# Mutating a nanobody against an actinomycete DUF5753 protein

The starting nanobody sat mainly on the target's strands and nearby loops. Its CDR2 covered a largely nonpolar patch around target V69 and F84, while CDR3 lay against target W51 and W54 and reached the acidic E63 and D65 with two arginines. Framework residues Y37 and W115 held the loop around target P50.

The target, a DUF5753 domain-containing protein from Actinomycetes: MRSEPSRWAQQRPFLLDLCRAWKADLETRGLARSVVVELYPESVRAPTTPWDWWLSFDLDGTEFDALVVPDHSVAVFEDSTGVFDDHVKLGDVPAYLERRMKESRSAPA

The starting nanobody: EVQLVESGGGVVQPGGSLRLSCAASGFTSNVNIDYWYRQAAGIERELIAAIFPGGRAKYVDSVKGRFTISRDNSENTMYLQMNSLRAEDTGLYYCARIDLSLFRELRETGNFPSWGQGTLVTVSS

Structure prediction before any mutation:
Amino acid sequence: MRSEPSRWAQQRPFLLDLCRAWKADLETRGLARSVVVELYPESVRAPTTPWDWWLSFDLDGTEFDALVVPDHSVAVFEDSTGVFDDHVKLGDVPAYLERRMKESRSAPA
Amino acid sequence: EVQLVESGGGVVQPGGSLRLSCAASGFTSNVNIDYWYRQAAGIERELIAAIFPGGRAKYVDSVKGRFTISRDNSENTMYLQMNSLRAEDTGLYYCARIDLSLFRELRETGNFPSWGQGTLVTVSS
């Protein structure tokens, strides 16, 4: 008898759909010409690693990394600034990234 | 290279307490997420708790209110205080760390840390 599918396998279809929805949402906001949203560890070792799922965003070279955490919020790390926020709601991710991008543009020179 | 070593497991009665330790050797940044996982016989390893760079802790429902994750950055050590232990808490307990400042490198190289040996917790009457 096969064991139950791993936690990783059960979440993956949902997270892939979320990545596609987030990419589409970010594209409609006009923040960047190039919007890349990727789910890991598609290209890394199997789900026996100690990591939860993570996502990578690249908006015209501005990069963010994100993890879905145990209470189903998202922890977001902005690579260039080191800004970290560990309580972004799943549905708020595109709006959160938009705010971060706009704050970067309006920072004093 | 960071190595994590779990300790503090043992045999306890239901309702008892244990404090697990996870000692890290090597580099420490200020943007780590630290985790505890457990694995009972015959099932997949499950995440039970996480502690974030600012000290906010998060738990799965099955341990919420009974377990407390904490971290002492000056000793490069994290802990899991387990109270009100139940038979279903029996298993191997593992810690893990993600250094967010190295996240891009981990993603690109695939050089994720291996699991340690774990520390065994047995809850039996």

All structures and binding effects here were computed, not measured. Numbering runs sequentially along each chain rather than by an antibody scheme, and every mutation is in the nanobody.

## R104->T and P113->R

In CDR3, R104 formed a salt bridge with target E63, and P113 rested on target W51. The double mutant came out behind the starting design in the prediction. No reliable pose emerged to separate the mutations' effects.

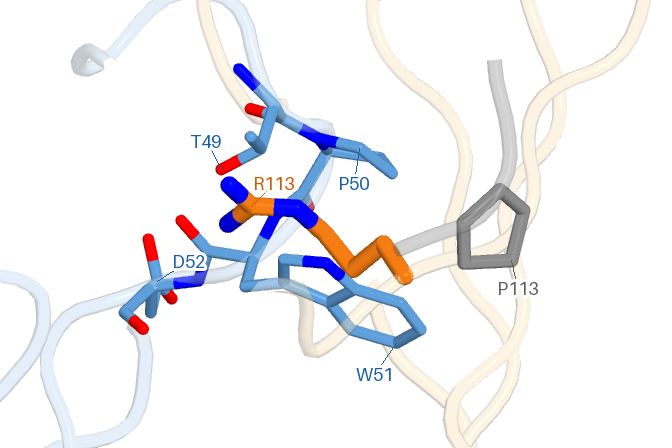
P113->R near target W51, overlaid on the earlier pose, with the old side chain gray, the new one orange and target residues blue. These views use one predicted model apiece and draw its polar contacts as dashes; the discussion ignores those that don't recur across predictions.

## S101->R

S101 in CDR3 grazed target F77. Predicted binding hardly changed with arginine, whose placement was uncertain, so serine stayed.

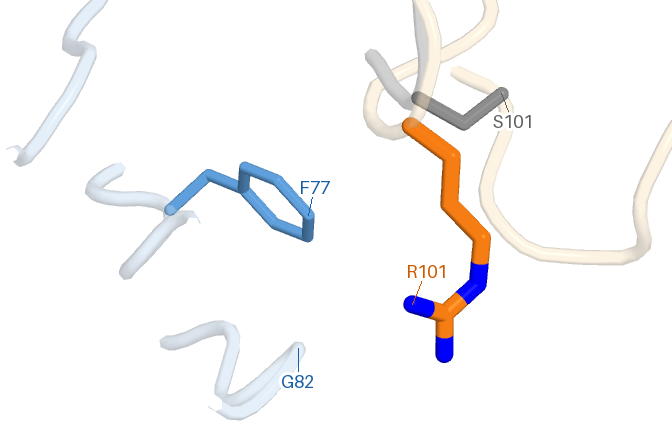
S101->R beside target F77 and G82.

## V31->T and A50->Y

V31 in CDR1 had no consistent partner, and A50 in CDR2 touched target P70. Predicted binding was stronger, making this the best design so far. T31 brushed target F77 and Y50 met target V69, in a shifted pose that broke CDR2's polar links to target S73 and D86. Tyrosine may have filled space that alanine left open, although either mutation could have contributed.

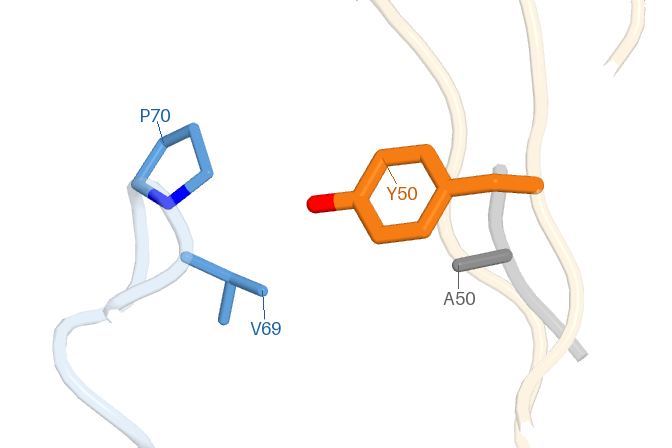
A50->Y beside target V69 and P70.

## R56->S

R56 in CDR2 now lay against target H87 and hydrogen-bonded to it. The mutant came out level in the prediction and was not kept. Serine only skimmed target D86, suggesting that arginine's contact was dispensable at this stage.

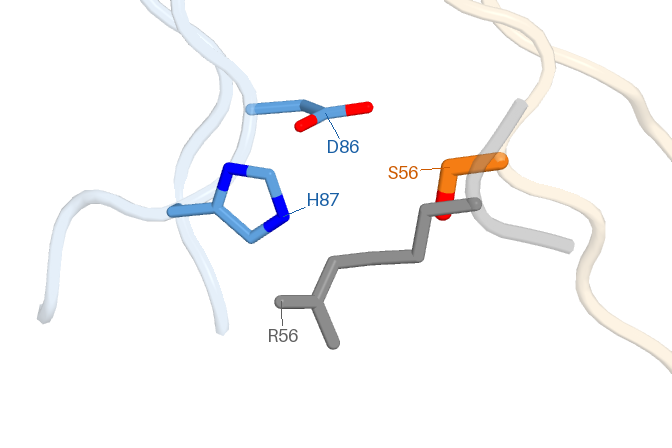
R56->S near target D86 and H87.

## K58->Q

K58 in CDR2 paired with the negative charge of target D71. Glutamine left predicted binding about the same, so lysine remained. The neutral side chain scarcely reached D71; the salt bridge may have mattered little, or new packing elsewhere compensated.

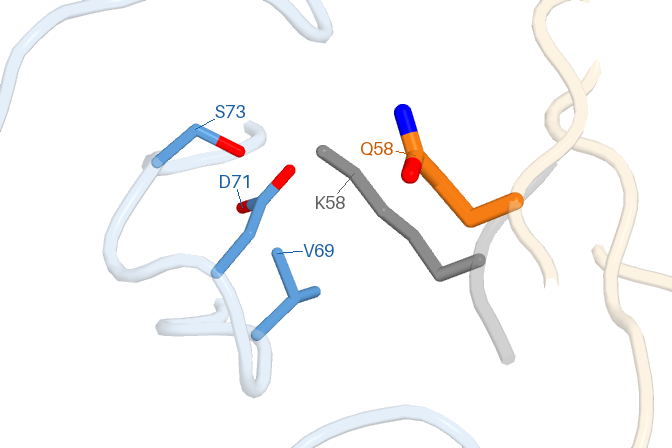
K58->Q near target V69, D71 and S73.

## Y50->P

Nanobody Y50 leaned on target V69. With proline, predicted binding was weaker, and no dependable pose was found. Proline lacks both the aromatic ring and a backbone hydrogen-bond donor, so it may have cost packing or disturbed the strand.

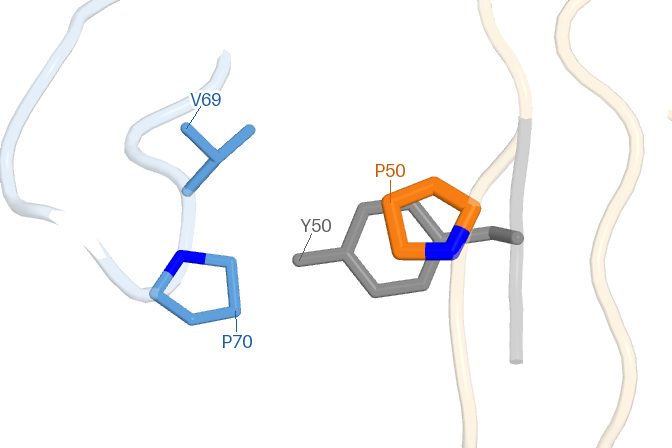
Y50->P near target V69 and P70.

## Y50->A and R56->S

Y50 contacted target V69, and R56 bonded to target H87. The pair fell behind in the prediction. Alanine found no lasting contact, while serine hydrogen-bonded to target D86. Since R56->S alone had been neutral in the same design, losing tyrosine was the likelier cause.

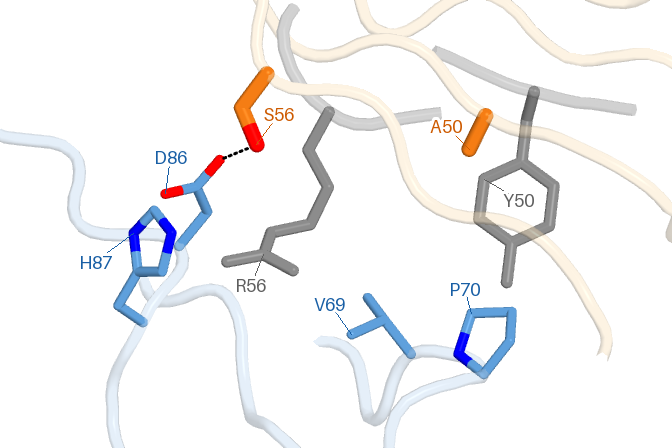
Y50->A and R56->S with target V69, P70, D86 and H87.

## K58->F and S101->R

K58 still bridged to target D71, and S101 lay at the edge of target F77. This mutant came out ahead in the prediction, and both mutations were carried forward. The pose moved, with F58 covering target V69 and P70 and R101 making only glancing contacts. An aromatic ring plausibly suited that nonpolar patch, though S101->R had been tried alone only in the starting design.

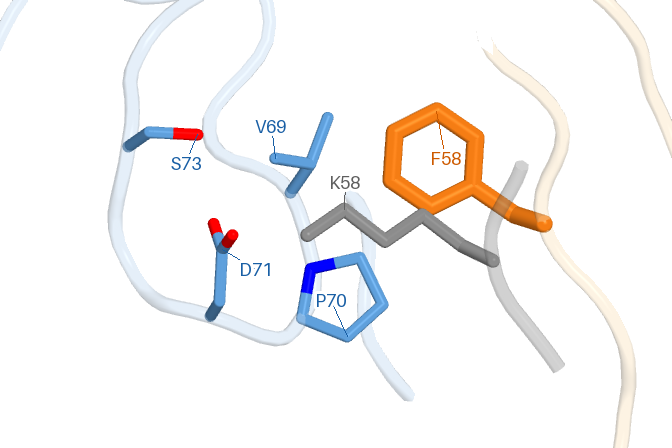
K58->F with target V69, P70 and D71.

## Y50->F and F103->I

Y50 now only brushed target V69 and P70, while F103 in CDR3 sat against target Y40, W54 and D65. Predicted binding weakened. F50 met target P50 and V69, and I103 exchanged target Y40 for L67. Losing either the aromatic contact at 103 or the hydroxyl at 50 could have been responsible.

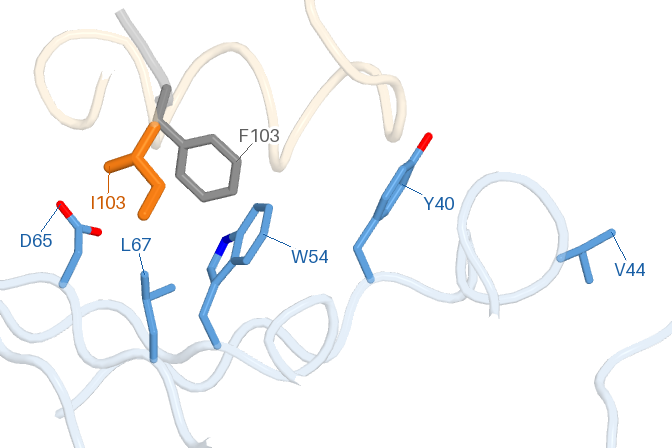
F103->I among target Y40, W54, D65 and L67.

## Y35->A and R56->F

Y35 in CDR1 had no stable contact, but R56 now formed a salt bridge with target D71 and hydrogen bonds to target S73 and the D86 backbone. The prediction put this mutant far behind. Its pose was uncertain, but phenylalanine cannot supply those polar bonds, and alanine may have removed support within the nanobody.

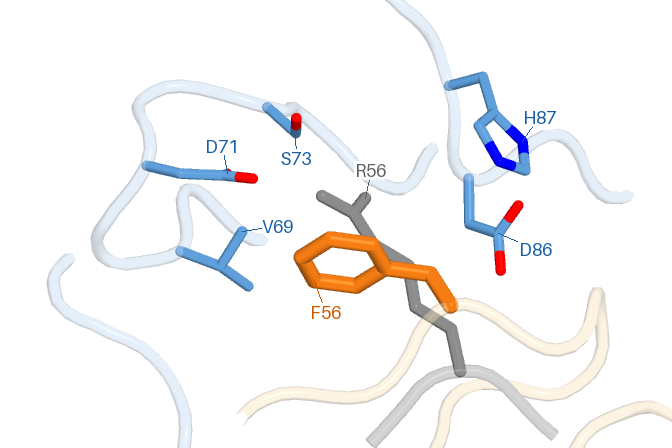
R56->F near target D71, S73 and D86.

## F58->W and G110->P

F58 covered target V69 and P70, and G110 in CDR3 grazed target V44. Predicted binding was much weaker. Tryptophan only skimmed target P70, and proline had no steady partner. The larger ring may have fitted poorly, or proline may have strained CDR3.

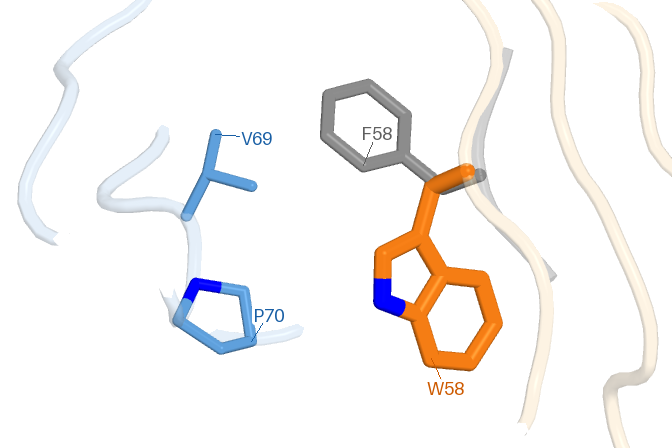
F58->W beside target V69 and P70.

## F52->L

F52 in CDR2 spread across target L67, V69, A75, F84 and D86. Leucine came out ahead in the prediction and joined the best design so far. It retained target F84 and D86, while nanobody Y37 gained packing against target P50. The smaller side chain perhaps let the whole nanobody settle more favorably.

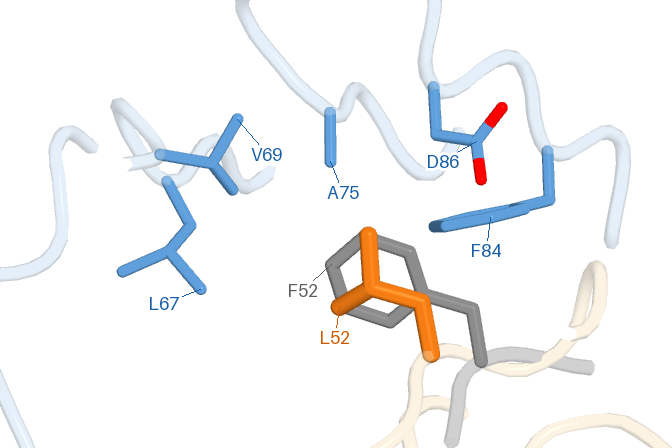
F52->L with target V69, F84 and D86.

## F103->Y

F103 rested on target Y40, W54 and D65. Adding a hydroxyl made no clear difference to predicted binding, and phenylalanine stayed. Tyrosine traded target Y40 for W51, suggesting that either ring could serve.

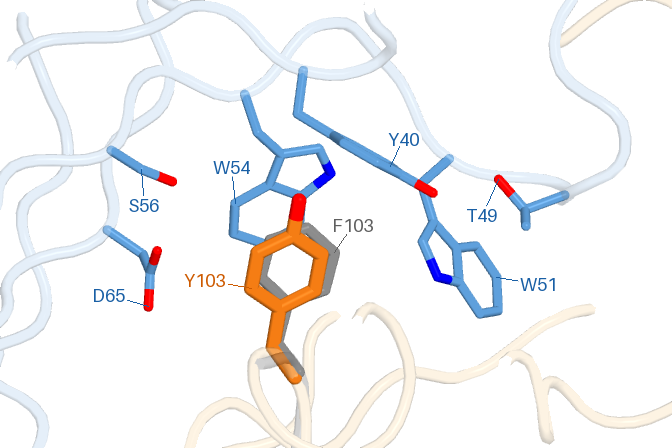
F103->Y among target Y40, W51, W54 and D65.

## L52->M and F58->K

L52 touched target F84 and D86, and F58 lay over target V69 and P70. Together the mutations made predicted binding far weaker. Methionine swapped target F84 for V69, and lysine restored the salt bridge to target D71. That charge pair apparently could not make up for the lost nonpolar packing.

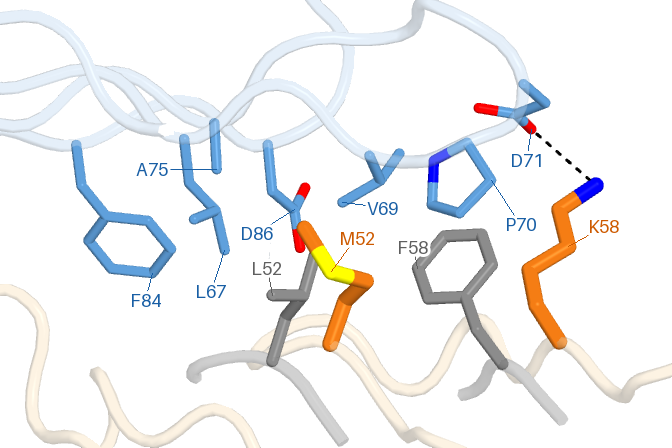
L52->M and F58->K with target V69, P70, D71 and F84.

## L100->F

L100 in CDR3 nestled among target W54, F77 and F84. The prediction was essentially a tie, so leucine was retained. Phenylalanine left target W54 for G82 as the pose shifted, and gains and losses seemingly balanced.

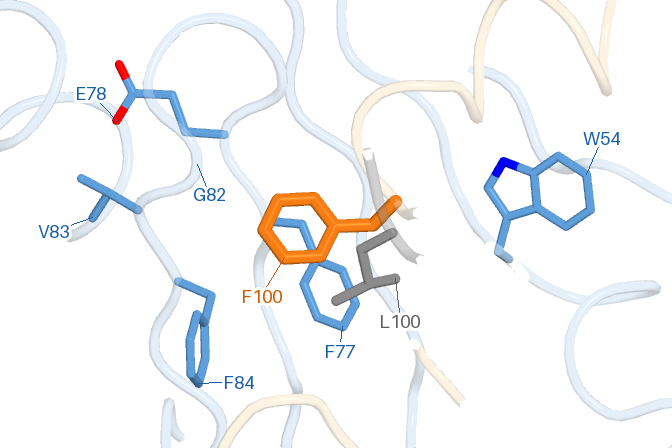
L100->F with target W54, F77, G82 and F84.

## Y50->A and R56->N

Y50 lightly touched the patch around target V69, while R56 held target D71, S73, D86 and H87. This mutant finished far behind in the prediction. Alanine made no consistent contact, asparagine kept only H87, and nanobody L100 lost target W54 and F84. The missing polar network probably mattered, although tyrosine's removal may also have hurt.

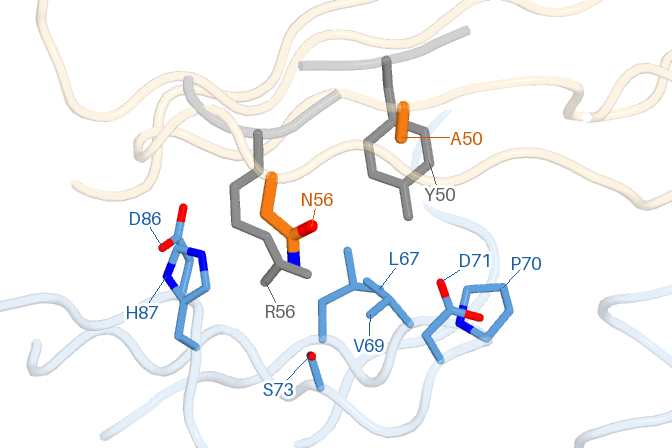
Y50->A and R56->N with target V69, D71, S73 and H87.

## R56->N and F58->Y

R56 carried that same network, beside F58 on target V69 and P70. Predicted binding dropped sharply. Tyrosine preserved the ring's contacts and added target D71, whereas asparagine reached only target H87. This pointed toward the loss of arginine's length and charge, without isolating it.

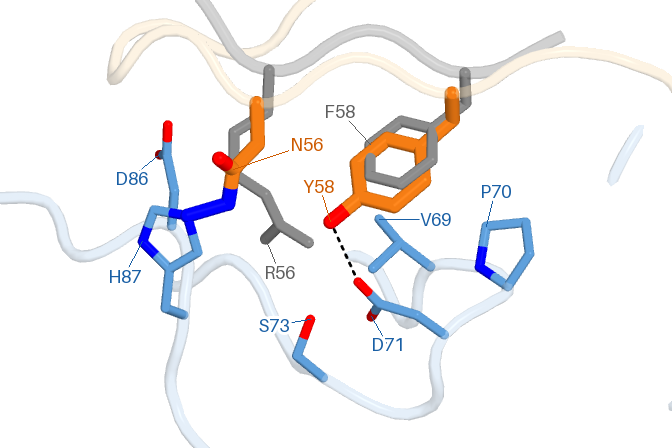
R56->N and F58->Y with target V69, P70, D71 and H87.

## Y50->L and R104->G

Y50 made only light contacts, while R104 now formed salt bridges with target E63, D65 and D79 and hydrogen bonds to the target backbone at F57 and F64. In the prediction, the mutant trailed by a wide margin. Leucine just reached target P70, and glycine scarcely met target D65. Leaving the acidic cluster without its positive partner was a likely cost, though leucine's share was unknown.

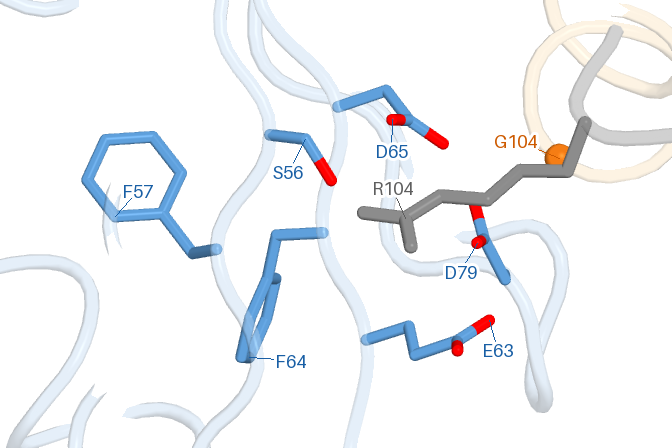
R104->G with target E63, D65 and D79.

## The final design

The best design overall carried V31->T, A50->Y, F52->L, K58->F and S101->R. Its predicted binding was far stronger than the starting design's, and its interface was modelled with moderate confidence.

Its sequence: EVQLVESGGGVVQPGGSLRLSCAASGFTSNTNIDYWYRQAAGIERELIAYILPGGRAFYVDSVKGRFTISRDNSENTMYLQMNSLRAEDTGLYYCARIDLRLFRELRETGNFPSWGQGTLVTVSS

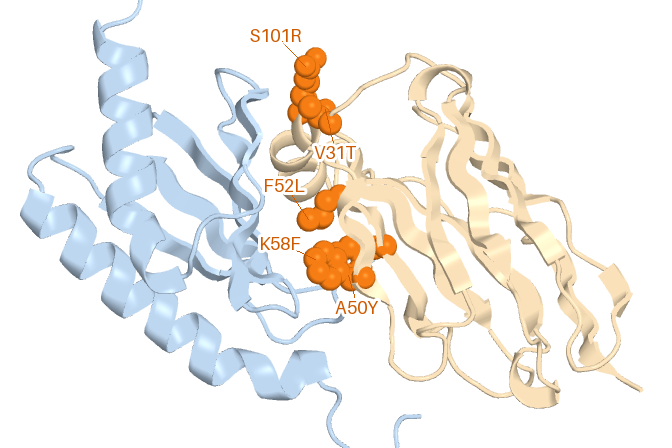
The final complex, with the target pale blue, the nanobody pale orange and the mutated side chains as orange spheres.

## What this target wants from a binder

The predictions favored nonpolar packing flanked by long, positive side chains. In CDR2, that meant phenylalanine at 58 over target V69 and P70, leucine rather than phenylalanine at 52 against target F84, and arginine at 56 reaching target D71 and S73. Tyrosine was preferred at 50, although its light final contacts did not explain why.

In CDR3, the favored pattern was leucine or phenylalanine at 100, an aromatic ring at 103 against target W54, and arginine at 104 facing the acidic cluster. Nanobody Y37, R107 and F112 also carried contacts but were never varied.

The predictions argued against proline or alanine at 50 and, once their contacts had formed, against replacing R56, F58 or R104. Those last three warnings came from double mutants, so each residue's share remained an inference.